Scientist: The surface this binder covers is a mostly helical patch, with adjoining loops, on a YCII-related domain-containing protein. The binder is a 72-residue minibinder that meets it with two helices.

The target sequence is: MATEQYFIIVPDLPSAPRLAVRPKHFAKISQESPTSLPRTLFGGAYLSSQPTPEATSTPEKWPFAGSSLVLELPAGSGEGAVKEWLKNDPYSTGGVWDWENARIFKFKAGVSNVKELSTGGAAAVATASGDGETEA

The starting binder is: SLADLTEAELARLYGEIFFPMMEAEFESIREDVRAKGGTPEAIAEGRERIAEFADEMDDIYQAMLRERRAAQ

Modelled complex:
């Protein structure tokens, strides 16, 4: 099947309850199939600043600002399908993602040095630390 | 008192209390799946445990929200 990929930057809403919604977001990710579409190829939280060395042991206090991810869909799906996918995530329904203001770019992977942090639902429970990023 | 917190402050407090436990539980579930050989059955069980745990964590958060509202 021909596919297309999108690089996505979705900011958090002001005062987003990210840590409170994170378990439901992770549960949704754990249900994704690594072999069916749509699927997340890479994902993580982005920060408004890097934590200090003293803060590395308290990731619950990091300055999370949003999420960044690469999503793969069937060819011809288009940006509207990406926005619908974002809208239906627990982070969106839970008041974390400002999905209406997501930045969505057509994407072509060039280099990847990321290990198997998460490859979707089945792999998330079997082979990797789920989503190895701290989206908290 | 929870009544003295905004919803944003409550969400932050919840995260500070429970995030380490969440991470530990998710890792424990993944380790159990790996110990069972990562079979389709073990993966399905792991997904169910993750979903159940996520529901429990949400129940705690919703209870804190209800307690806050009742105290206002």
């Amino acid at each position: 099947m021909a596919t297309e990929q999108y690089f996505i930057i979705v900011p958090d809403l002001p005062s987003a309850p990210r840590l409170a919604v994170r378990p439901k977001h992770f549960a949704k990710i754990s249900q994704e199939s690594p072999t069916s579409l749509p699927r997340t190829l890479f994902g993580g939280a982005y920060l408004s600043s890097q934590p200090t060395p003293e803060a590395t042991s308290t990731p619950e206090k990091w300055p999370f600002a949003g999420s960044s991810l690469v999503l793969e869909l069937p060819a011809g799906s288009g940006e509207g399908a990406v926005k619908e996918w974002l809208k239906n995530d627990p982070y969106s329904t839970g008041g974390v993602w400002d999905w209406e203001n997501a930045r969505i770019f057509k994407f072509k992977a060039g280099v990847s040095n990321v290990k198997e942090l998460s490859t979707g639902g089945a792999a998330a429970v079997a082979t990797a630390s789920g989503d190895g990023e701290t989206e908290a | 008192s929870l009544a003295d917190l905004t919803e944003a402050e409550l969400a932050r407090l919840y995260g500070e209390i429970f995030f380490p436990m969440m991470e530990a539980e998710f890792e424990s579930i993944r380790e159990d799946v790996r110990a069972k050989g990562g079979t389709p059955e073990a993966i399905a069980e792991g997904r169910e445990r993750i979903a159940e745990f996520a529901d429990e964590m949400d129940d705690i958060y919703q209870a804190m929200l209800r307690e806050r509202r009742a105290a206002q």

Colleague: Every structure and every effect on binding here is computed, not measured.

Scientist: Should I expect A8L in the binder's helix 1, with G46R in its helix 2, to boost binding?

Colleague: No, expect a steep decline. In the parent, meaning the best design so far, A8 only grazes target S15 and G46 has no lasting contact. The mutant cannot be placed reliably on the target, so the contacts don't show which larger side chain causes trouble.

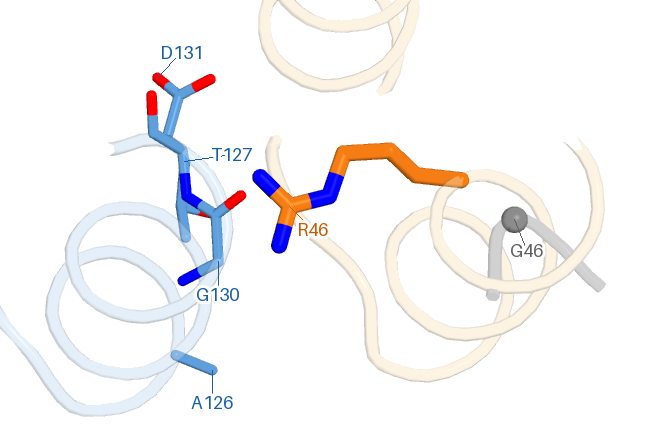
G46R near target A126, T127, G130 and D131, with the old side chain gray, the new one orange and target residues blue. Only one of the repeated predictions is pictured each time, with dashes for its possible hydrogen bonds; the description keeps to bonds found in a majority of the models.

Scientist: If Y61W went into helix 2, would the complex be more or less stable?

Colleague: Much less stable, by prediction. Binder Y61 rests against target A20, and with tryptophan no dependable binding arrangement emerges. Perhaps the larger ring doesn't fit there.

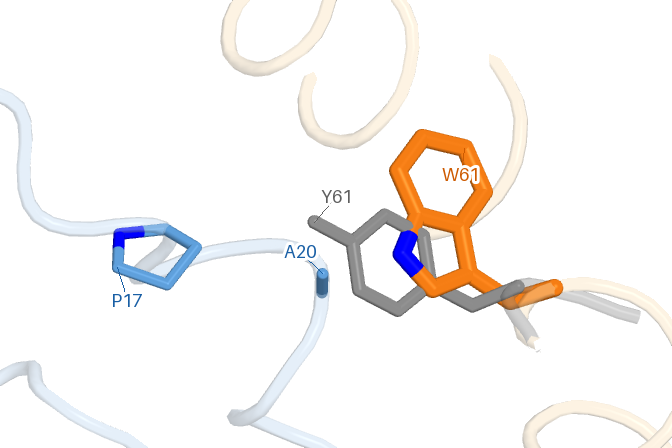
Y61W, overlaid on the parent's pose, with target P17 and A20.

Scientist: If we swap in Y14F on helix 1 and D58E on helix 2, does the binder hold on any differently?

Colleague: Yes, it is predicted to lose much of its hold. Binder Y14 lies against target L19 and A20, while phenylalanine keeps only A20. The longer E58 adds a salt bridge to its packing on target K24, and the binder shifts, picking up contacts with target S15, R22 and E60. Those gains leave the drop unexplained.

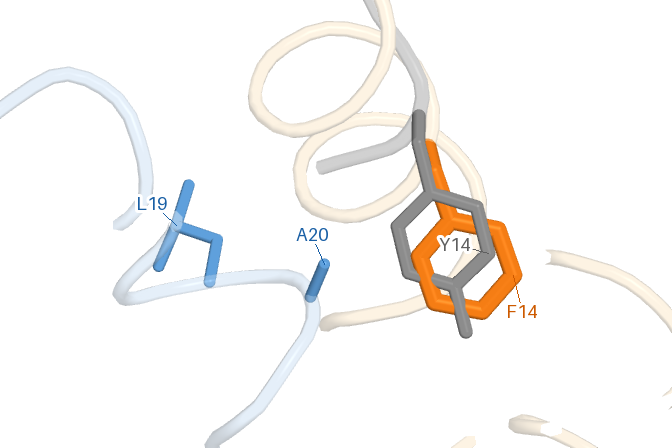
Y14F with target L19 and A20.

Scientist: Should I expect M22Q, in helix 1, to boost binding?

Colleague: Yes, a boost is predicted, and this mutant becomes the parent. Methionine simply sits against target P23. Glutamine keeps that contact and hydrogen-bonds to target R22 and the backbone of target L19, while binder A8 settles against target S15. An amide can both donate and accept hydrogen bonds, which probably suits this partly polar spot.

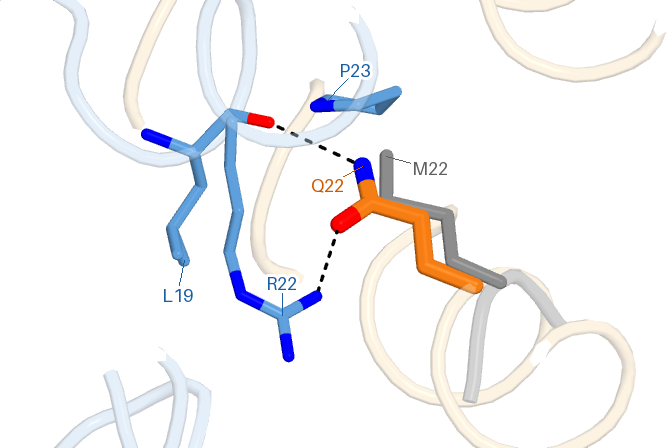
M22Q with target L19, R22 and P23.

Scientist: With A8V in helix 1 and A51V in helix 2, would the complex be more or less stable?

Colleague: Far less stable, as modelled. Binder V8 meets target S15 as alanine does. Binder A51 skims target A27, and valine only skims A27 and Q31. The contacts hardly explain the loss, though valine's branching near the backbone generally suits helices less well than alanine.

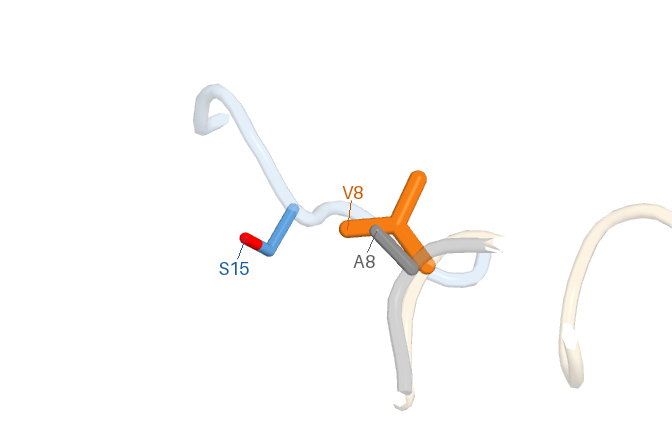
A8V with target S15.

Scientist: Does the binder hold on any differently with F19L and F26W, both in helix 1?

Colleague: Yes, its predicted hold is far weaker. Binder F19 spans target L19, R22, P59 and E60, but leucine reaches only target L19. Binder F26 lies against target P23 and F26, whereas tryptophan finds no stable partner. The binder moves, and target R22 loses its hydrogen bond to binder Q22 and its salt bridge to binder E23. Either replacement could be responsible.

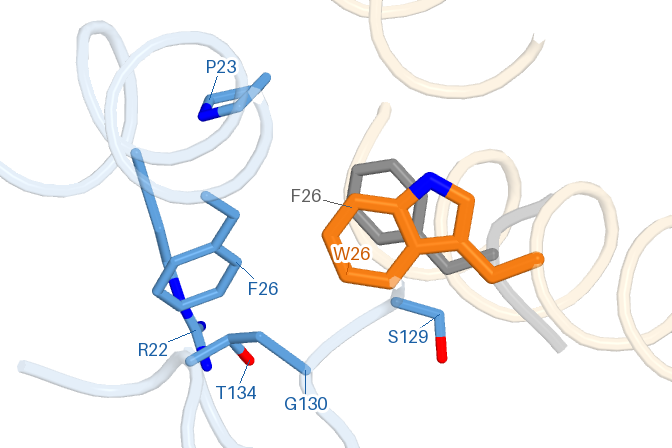
F26W with target residues including R22, P23 and F26.

Scientist: Should I expect a boost from F19Y and E27R in helix 1?

Colleague: Yes, the prediction improves, and both carry forward. Tyrosine preserves the ring's contacts with target L19, R22, P59 and E60. Binder position 27 flips its charge without engaging the target, and binder I43 gains a contact with target A122. Neither replacement is tried alone, so neither can take the credit.

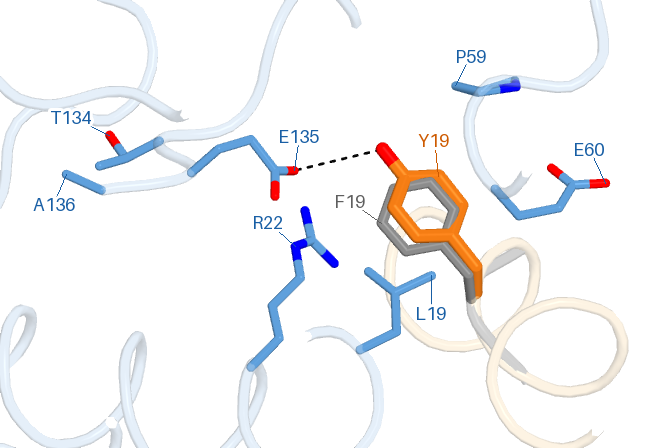
F19Y with target residues including L19, R22, P59 and E60.

Scientist: If Y19L and E23Q went into helix 1, would the complex be more or less stable?

Colleague: Expect it to be much less stable. Leucine keeps the tyrosine's partners, but neutral Q23 gives up the salt bridge to target R22 and merely brushes target P59, G130 and D131. Binder E16 also loses target K61, and binder I43 loses target A122. The missing charge and the missing ring are both plausible causes.

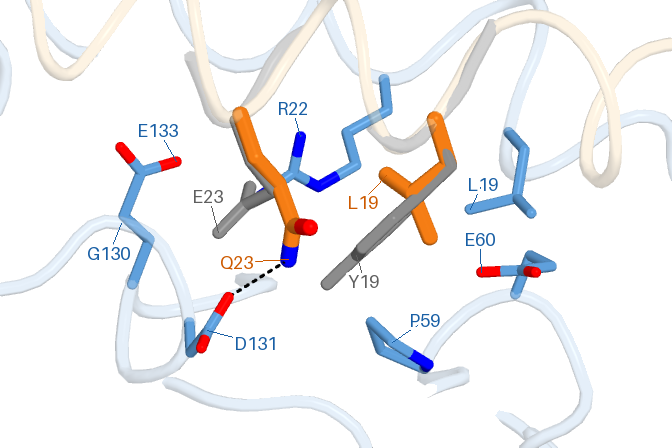
Y19L and E23Q with target residues including L19, R22, P59 and E60.

Scientist: If we swap Q22R, F26L and E31M into helix 1, does the hold change?

Colleague: Yes, the computed hold falls sharply, and the mutant's position on the target is uncertain. In the parent, Q22 hydrogen-bonds to target L19 and R22, F26 covers target P23 and F26, and E31 has no regular partner. A new arginine might repel target R22, and leucine offers less surface than a ring, but both reasons are inferences.

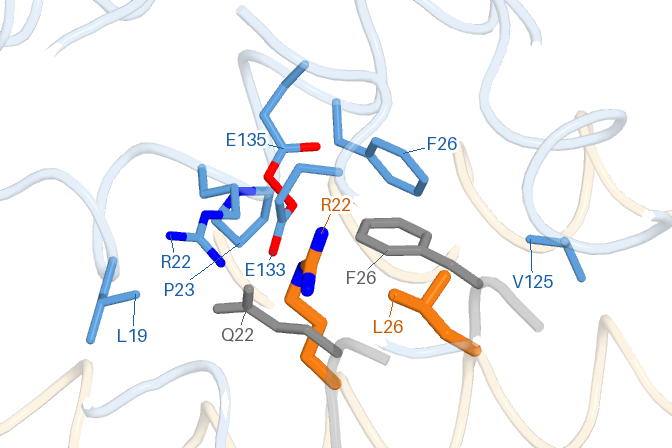
F26L and Q22R with target residues including L19, R22, P23 and F26.

Scientist: Should I expect I17M, in helix 1, to strengthen binding?

Colleague: No, expect about the same binding, so the parent stays. Neither side chain makes a lasting contact with the target, which fits an uneventful exchange of hydrophobic residues.

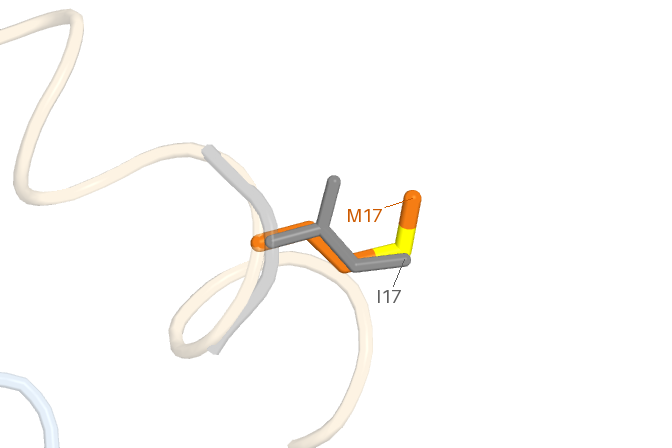
I17M, with no target residue near enough to draw.

Scientist: Would E23D and R27P in helix 1 make the complex more or less stable?

Colleague: Far less stable in the prediction, with no trustworthy placement of the binder. The parent's E23 pairs with target R22, and aspartate has a shorter reach. Binder R27 has no steady partner, but proline there removes a backbone hydrogen bond and could bend the helix.

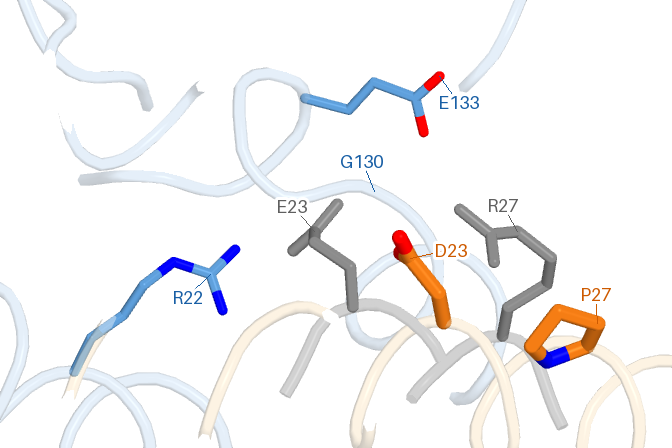
E23D and R27P with target R22, G130 and E133.

Scientist: With E16W in helix 1 and Y61L in helix 2, does the binder hold on differently?

Colleague: Yes, it is expected to hold far less well. Binder E16 leans on target K61, while tryptophan instead hydrogen-bonds to the backbone of target E60. Binder Y61 covers target P17 and A20, but leucine scarcely reaches A20, and binder Y14 loses target L19. The new bond apparently cannot make up for the lost packing.

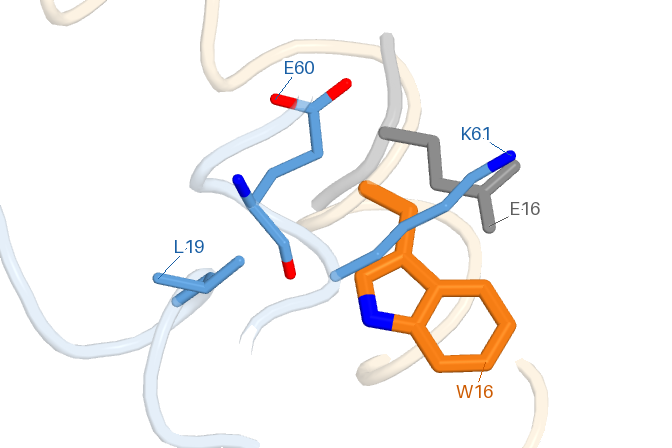
E16W with target L19, E60 and K61.

Scientist: Should I expect Y14W, R27S and R30T, all in helix 1, to boost binding?

Colleague: No, expect a decline. Binder W14 keeps target L19 and A20, and S27 comes lightly against target T119 and G120. Where binder R30 only grazes the target, threonine hydrogen-bonds to the backbone of target G121 and meets A124. The binder shifts: its F26 gains target G121, its I50 gains target S30 and A122, and its I43 loses A122. These contacts give no clear reason for the decline.

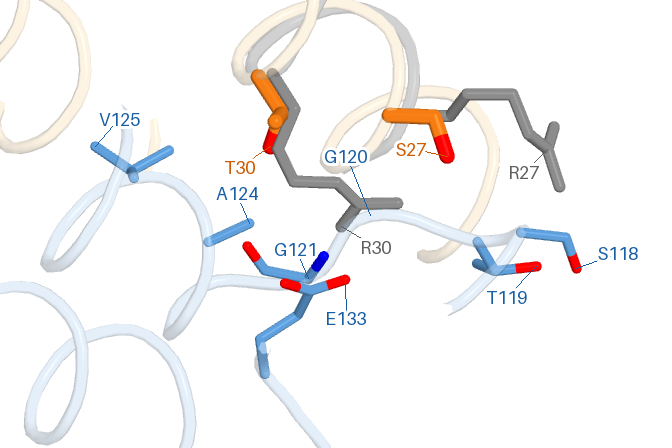
R30T and R27S with target residues including T119, G120, G121 and A124.

Scientist: If E23D went into helix 1 and M57K into helix 2, would stability rise or fall?

Colleague: The predicted stability falls a long way. Aspartate retains the salt bridge to target R22, but lysine nearly loses methionine's contact with target P23. Binder Y14 also loses target L19, though binder I50 gains target S30. A charged side chain may be a poor cover for proline's nonpolar ring, but E23D could contribute too.

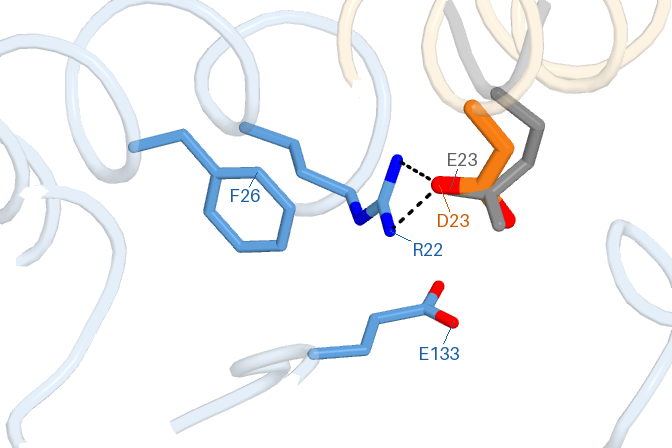
E23D with target R22, F26 and E133.

Scientist: If we swap in Y14I and F18T on helix 1, with I60R on helix 2, is the hold any different?

Colleague: Yes, it is predicted to hold on better, and all three are kept. Isoleucine gives up tyrosine's contacts with target L19 and A20, and binder positions 18 and 60 have no consistent partner before or after. Elsewhere, binder E16 goes from touching target K61 to forming a salt bridge with it, and binder I50 gains target S30 and V125. The benefit may be indirect, and it can't be assigned to one replacement.

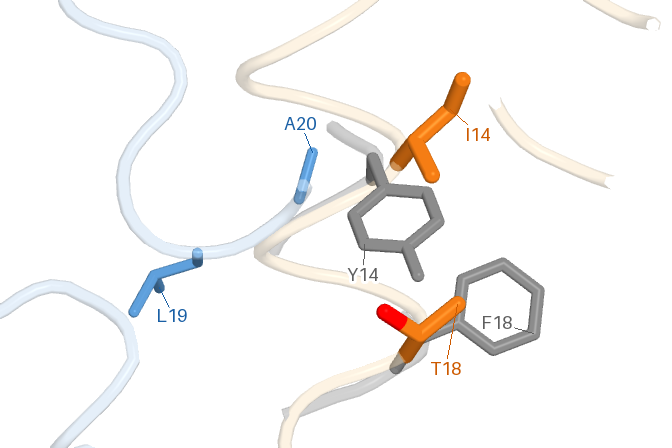
Y14I and F18T with target L19 and A20.

Scientist: Should I expect A11Y, F26P and R30Y in helix 1 to boost binding?

Colleague: No, expect a large decline. In the parent, A11 meets target P17, F26 meets target P23 and F26, and R30 meets target T127. The mutant has no reliable bound position. Proline removes an interface ring and may distort the helix, though either tyrosine could also interfere.

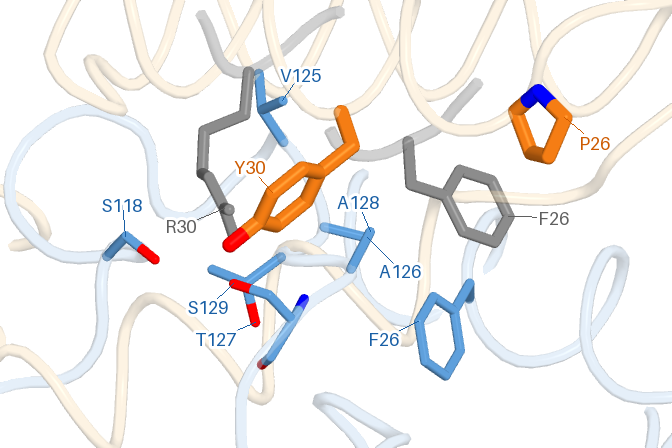
R30Y and F26P, overlaid on the parent's pose, with target residues including F26, V125 and T127.

Scientist: Which design comes out best overall?

Colleague: The one carrying Y14I, F18T, F19Y, M22Q, E27R and I60R. It is predicted to bind far better than the start, with a confidently modelled interface.

Its sequence is: SLADLTEAELARLIGEITYPMQEAEFRSIREDVRAKGGTPEAIAEGRERIAEFADEMDDRYQAMLRERRAAQ

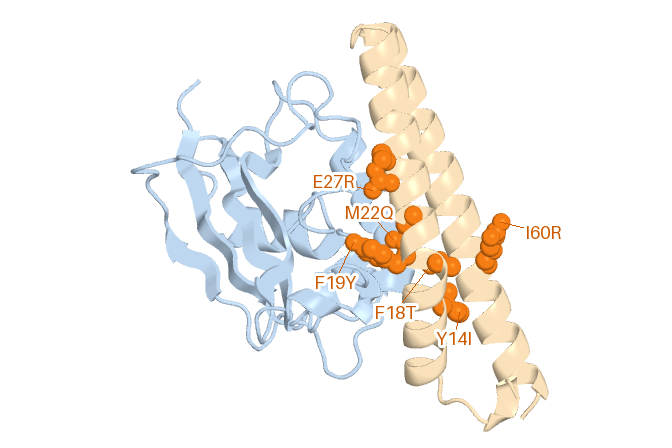
The whole final complex, with the target pale blue, the binder pale orange and side chains that differ from the start as orange spheres.

Scientist: So what does this target want from a binder?

Colleague: The predictions favor nonpolar cover for target P23 and polar partners for target R22. The clearest evidence is for glutamine at binder position 22, which supplies both. Around it on helix 1, they favor an aromatic ring at 19, phenylalanine at 26, and glutamates at 23 and 16 facing target R22 and K61, although those preferences come from combined replacements.

On helix 2, the favored design keeps M57 against target P23 and Y61 against target A20. Its A54, D55 and D58 surround target K24, while its R47 and I50 engage target S30.

The predictions argue against tryptophan at binder position 61 and, less directly, against prolines within helix 1, valines at 8 and 51, leucine at 19, 26 or 61, and positive charge at 22 or 57. An added hydrogen bond or salt bridge does not ensure better predicted binding, so judge it with the rest of the interface.